Q: What is the target?

A: A bacterial glutaredoxin, one of a family of small thiol-dependent proteins.

Q: The binder is a nanobody, and both chains are numbered sequentially.

Target: MDTTQQRIIDIVKNNNVVLFVKGTEQLPMCGFSSSAISILRACGVENIFTFNVEDENVRQGIREYSNFPTFPQLYVKGEFIGGSDIMVEMYENGELQKVLNA

Starting binder: QVQLQESGGGLVQTGGSLRLSCKASGRTSSIRYVAWSRQAPGKQREFVASINVKFDRTYYSGSVKGRFTVSRDNAKETVYLQMNDLKPEDSAVYYCAAYTLRRARVPGGNPWYWGRGTQVTVSS

Where is the site?

A: It spans the target's N67–T70 loop, strand residues E79–G82 and a helical surface including D85, I86, E89 and E95. All structures here, and all gains, losses and ties, are computational estimates rather than measurements. Each trial edits the template, the best binder so far.

Q: With L101F, would the binder hold the target more firmly?

A: No, less firmly, the prediction says. CDR3's L101 rests against target E89, and with phenylalanine no reliable pose emerges. The ring may be too bulky.

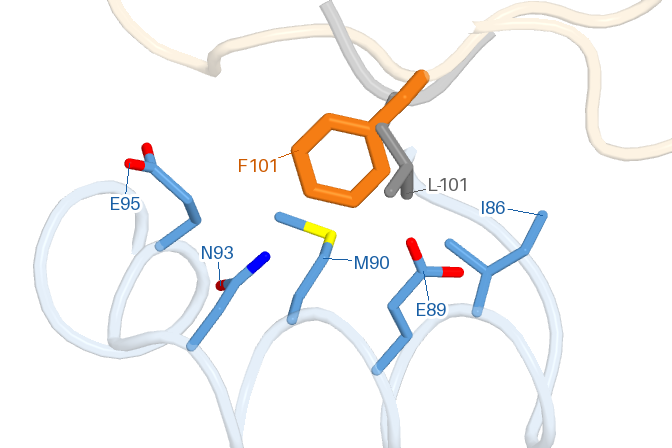
L101F near target I86, E89 and M90, with old side chains gray, new ones orange and target residues blue. Throughout, dashed lines are the polar contacts of just the one model drawn; the description keeps to bonds found in a majority of the models.

Q: Is L101K+R103N+G109A harmful or helpful?

A: Harmful, by prediction, and the pose is uncertain. Within CDR3, R103 has no stable partner and G109 only grazes target E79. Putting a charge in place of L101's hydrocarbon may be costly, but no edit is isolated.

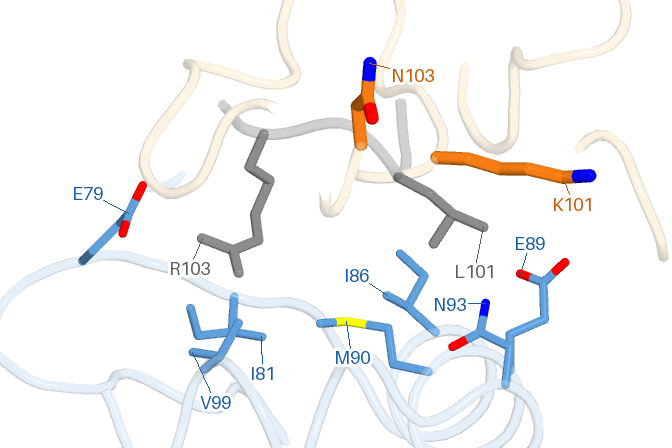
L101K and R103N near target E79, I86 and E89.

Q: What does T100S+P107R+G109E do to binding strength?

A: Predicted strength rises greatly, making this the template. The edited CDR3 residues explain little: position 100 stays unengaged, 109 still grazes target E79, and R107 lands near the like-charged target K77. However, binder R105 gains a salt bridge to target E95, and binder P111 meets target F80, so the loop may be settling differently.

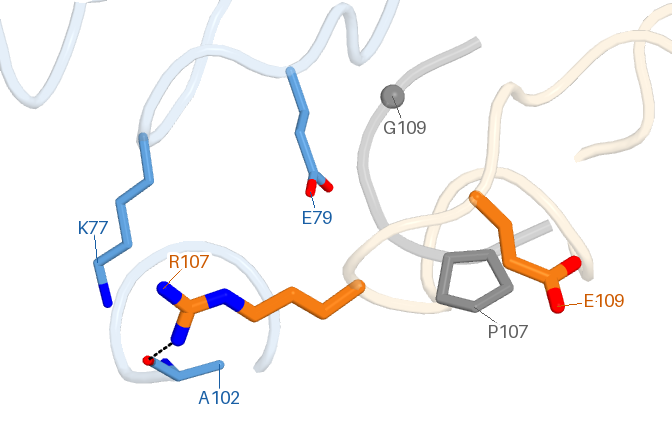
P107R and G109E, old binder overlaid on the new pose, near target K77 and E79.

Q: Would R32D+Y59Q+A97N tighten the grip?

A: No, the expected grip is far weaker, with no dependable pose. CDR1's R32 pairs with target E89, which aspartate would probably repel. The trial also removes CDR2's Y59 ring from target P69 and T70 and alters CDR3's A97 beside target N67, so the cause is unresolved.

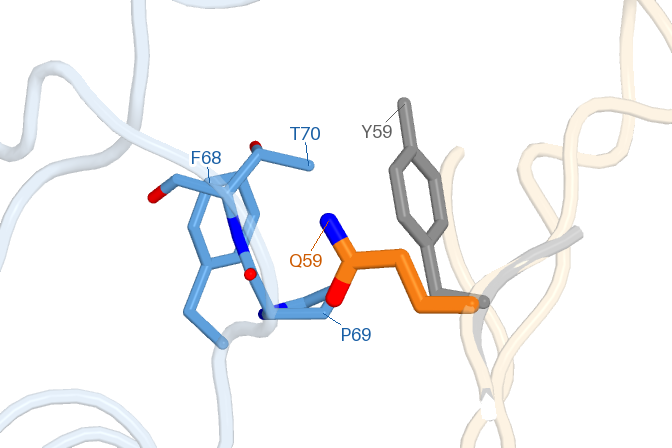
Y59Q, overlaid on the template's pose, near target F68, P69 and T70.

Q: Does Y59F+L101I+G108A help or hurt?

A: It hurts predicted binding badly. I101 keeps leucine's contacts with target I86, E89 and M90, and A108 keeps the backbone hydrogen bond to target E79. But F59 loses target T70, and binder R105 loses target E95, though binder A104's backbone now bonds there. Conservative edits can apparently disturb contacts elsewhere.

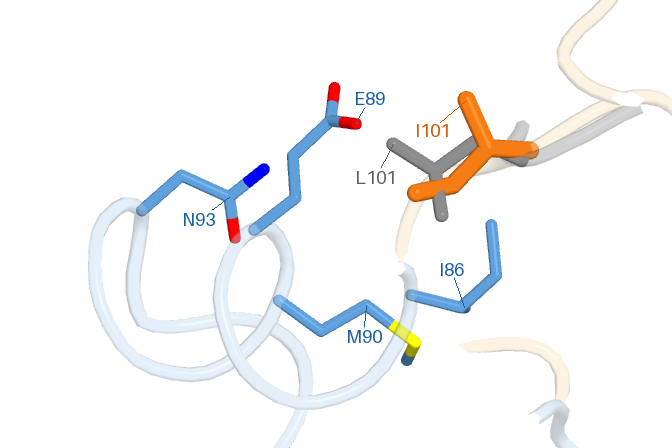
L101I near target I86, E89 and M90.

Q: How does V53I affect binding strength?

A: Computed strength is about unchanged, and the template stays. Neither side chain at this CDR2 position steadily touches the target.

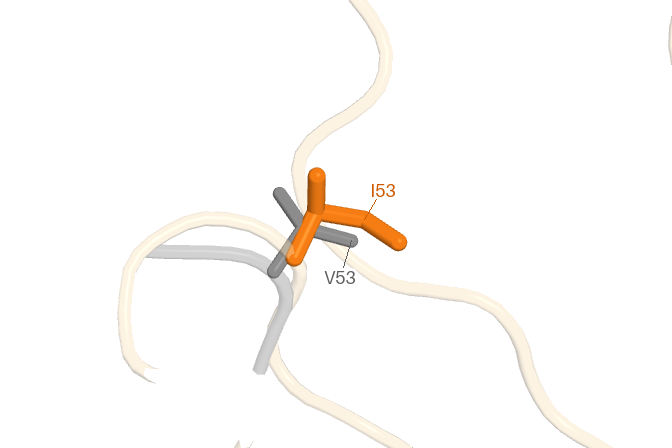
V53I, with no target residue near enough to draw.

Q: Would the binder hold on better with Y59S+R105N+R107F?

A: No, less well in the model. F107 lies against target K77, E79, I81 and V99, but N105 gives up the salt bridge to target E95 and S59 loses target T70. Binder F47's backbone bond to target E64 also goes. The losses seem to outweigh the new packing.

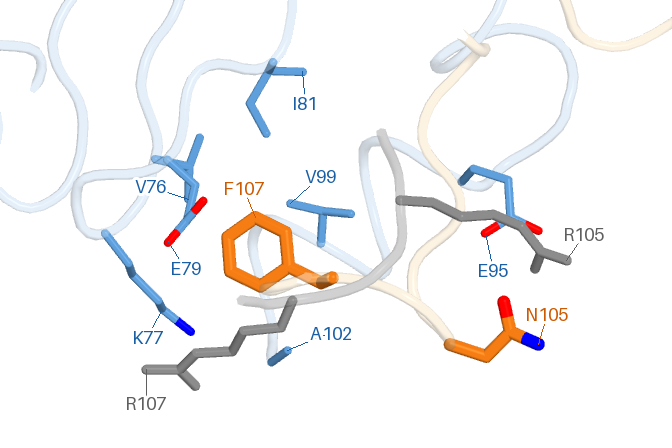
R107F and R105N near target K77, E79, I81 and E95.

Q: Is Y33S+S50T+P111N helpful or harmful?

A: Very harmful, the prediction suggests, leaving the pose unsettled. In the template, CDR1's Y33 touches target F68 and hydrogen-bonds to D85, CDR2's S50 brushes target P69, and CDR3's P111 meets target F80. Serine probably cannot match tyrosine's reach, though any of these edits could contribute.

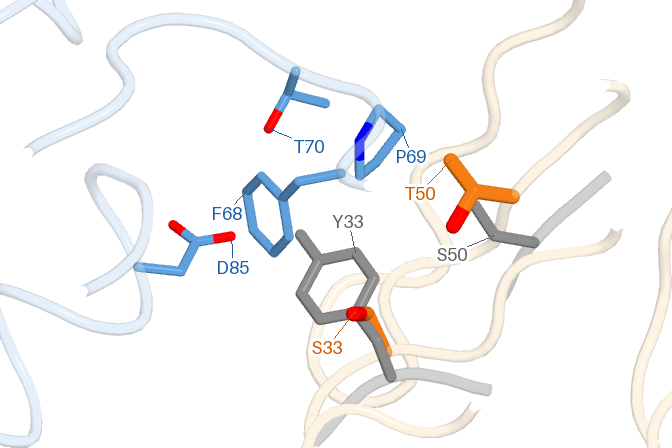
Y33S and S50T near target F68, P69 and D85.

Q: What is the impact of K54R+V106I+N110G?

A: Predicted binding strengthens, and this becomes the template. In CDR2, R54 forms a salt bridge with target E89 that lysine does not. In CDR3, position 106 still barely reaches target E79 and 110 stays unengaged.

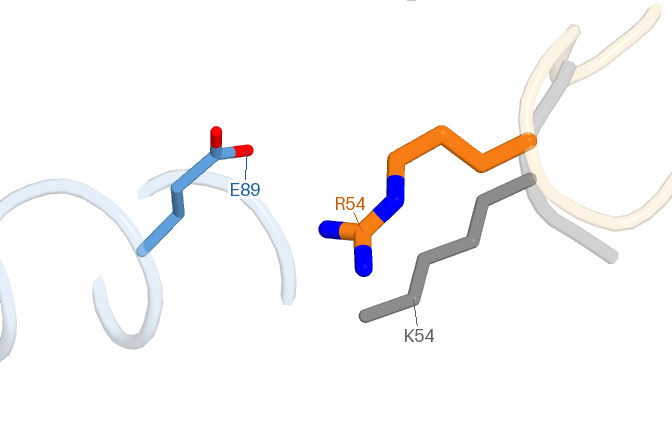
K54R beside target E89.

Q: Would Y59N+Y99M+G108I give a firmer hold?

A: No, a much weaker one is predicted. CDR3's Y99 hydrogen-bonds to the backbone of target I81; methionine cannot replace that hydroxyl, although it keeps target F80 and I86 and adds F68. N59 loses target T70, I108 loses the backbone bond to target E79, and binder R105 leaves target E95. A new bridge from binder R103 to target E79 seems insufficient.

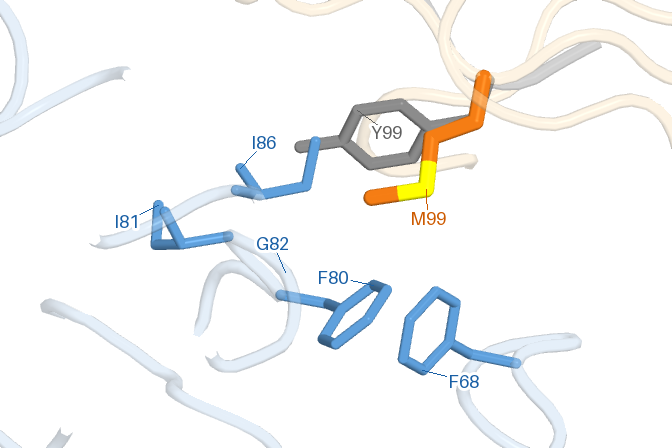
Y99M near target F68, F80, I81 and I86.

Q: Is R54K good or bad for binding?

A: Bad, by prediction. The salt bridge to target E89 disappears, and this lone reversal supports arginine's part in the earlier gain. Both residues are positive, so arginine's reach and forked hydrogen-bonding tip probably matter.

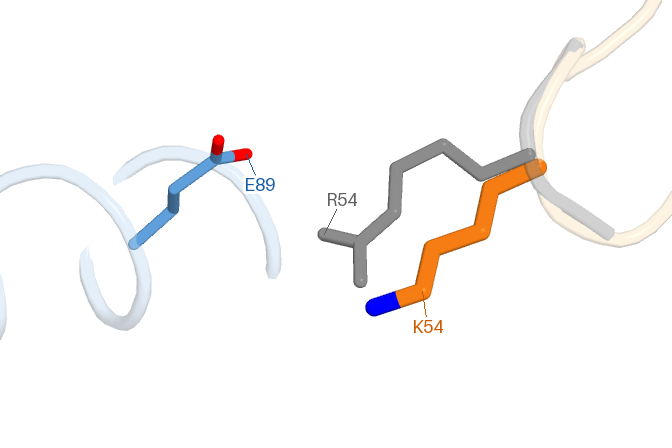
R54K beside target E89.

Q: How does binding respond to Y59T+Y99F+G108M?

A: It weakens sharply in the model. F99 keeps the hydrophobic packing but lacks the bond to target I81, T59 loses target T70, and M108 loses target E79. Binder R102 gains a bridge to that glutamate, while binder L101 slips off target M90. Again, the cost cannot be divided among the edits.

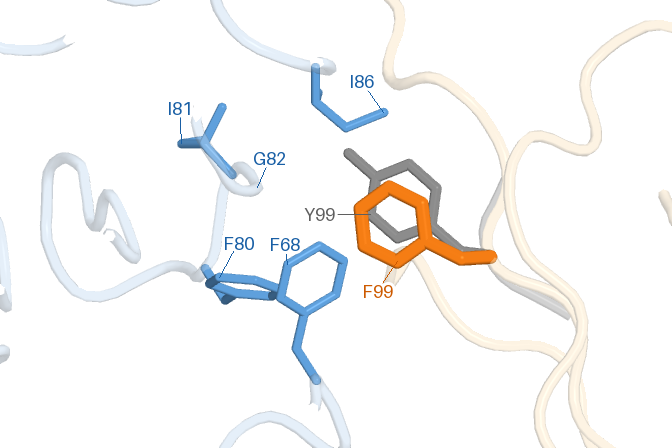
Y99F near target F68, F80, I81 and I86.

Q: With Y59G, would the binder hold more tightly?

A: No, far less tightly, as computed. Contact with target P69 and T70 vanishes, binder F47 loses its backbone bond to target E64, and binder E46 ends up near that same negative residue. This single edit suggests that tyrosine, lying against proline, anchors this edge.

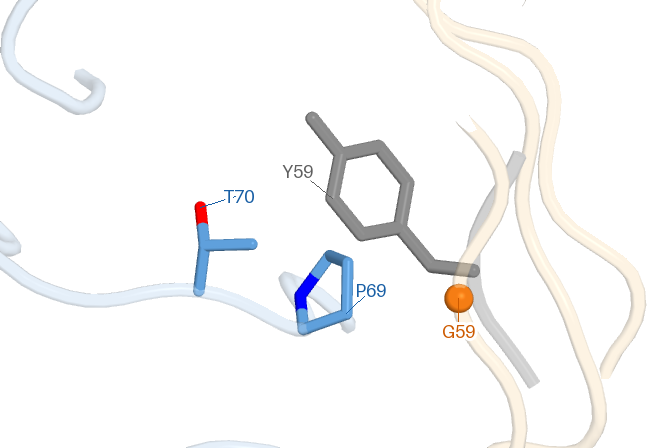
Y59G near target P69 and T70.

Q: Does R57S hurt or help?

A: It helps predicted binding and joins the template. Neither residue at this CDR2 position steadily touches the target, so the contacts leave the gain unexplained.

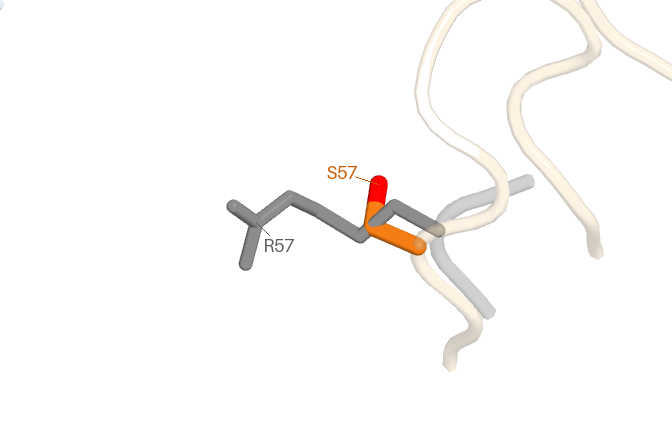
R57S, with no target residue within drawing range.

Q: What effect does V53I+R102Y+A104V have?

A: Expected strength stays about level, so the template stands. CDR3's V104 packs against target I81 and M90, where alanine only brushes I81, while binder positions 53 and 102 remain unengaged. Added contact need not mean a gain.

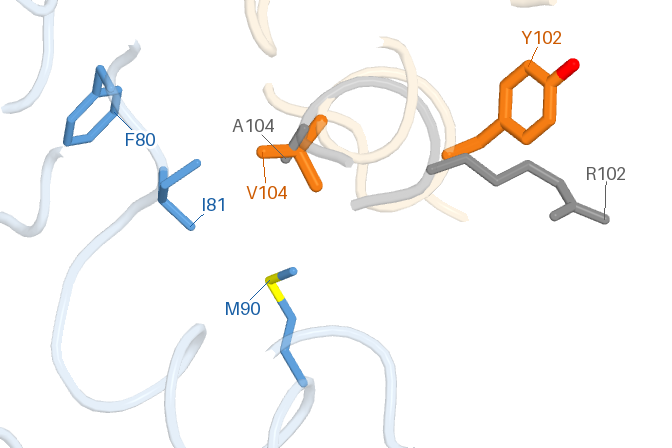
A104V and R102Y near target F80, I81 and M90.

Q: Would Y33T+Y59W+R105Y make the hold firmer?

A: No, the predicted hold is much weaker, with no trustworthy pose. The edits replace the binder's partners for target D85, P69 and E95 together. Threonine is short and tyrosine lacks arginine's charge, so tryptophan cannot be judged separately.

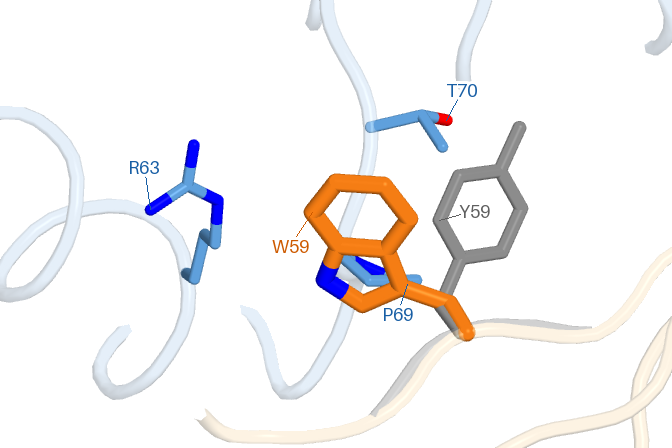
Y59W, overlaid on the template's pose, near target R63, P69 and T70.

Q: Is R32K+Y59K+A104K harmful or helpful?

A: Strongly harmful in the prediction, and the pose is unclear. Lysines replace the arginine paired with target E89, the ring on target P69 and the alanine near target I81. The last two spots are nonpolar and may suit a charge poorly.

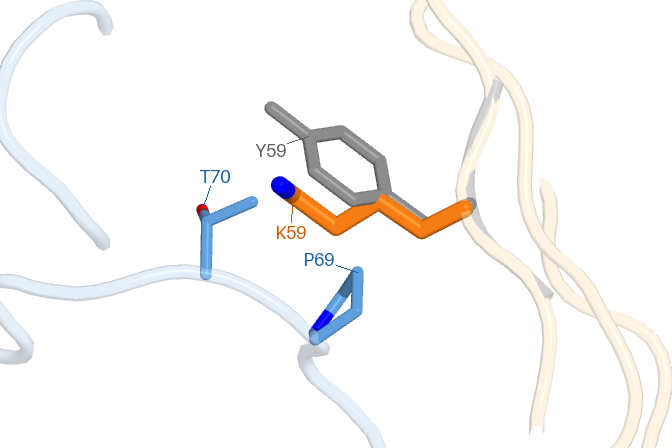
Y59K, overlaid on the template's pose, near target P69 and T70.

Q: Which design is best overall?

A: The one carrying K54R+R57S+T100S+V106I+P107R+G109E+N110G. It is predicted to bind far better than the start, with a confidently modelled interface.

Final binder: QVQLQESGGGLVQTGGSLRLSCKASGRTSSIRYVAWSRQAPGKQREFVASINVRFDSTYYSGSVKGRFTVSRDNAKETVYLQMNDLKPEDSAVYYCAAYSLRRARIRGEGPWYWGRGTQVTVSS

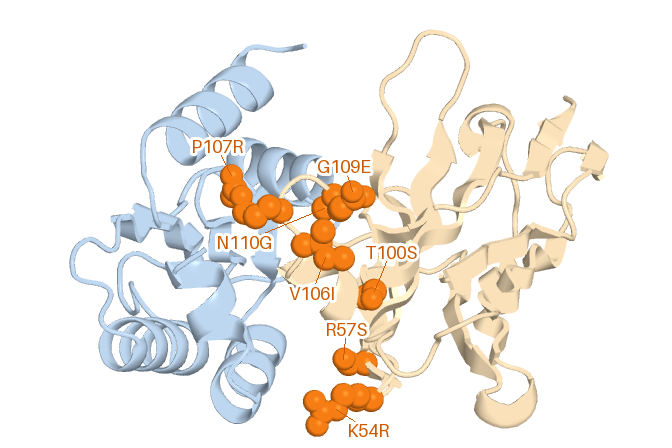
The final complex, with target pale blue, binder pale orange and changed side chains as orange spheres.

Q: What does this target want from a binder?

A: The predictions favor arginines facing its glutamates: binder R32 and R54 at target E89, R105 at E95 and, in the final model, R107 at E79. They favor tyrosines at binder 59, against target P69, and at 33 and 99, hydrogen-bonding to target D85 and the I81 backbone. Binder L101 covers target I86 and M90, P111 meets target F80, and G108's backbone bonds to target E79. Binder W112 and W114, never varied, flank target N67. Serine is preferred to arginine at binder 57, for unclear reasons.

Single edits argue against glycine at 59, lysine at 54 and phenylalanine at 101. Less certainly, because those edits come in groups, the predictions disfavor an acid at 32, small residues at 33, losing the hydroxyl at 99, bulk at 108 and neutral residues at 105.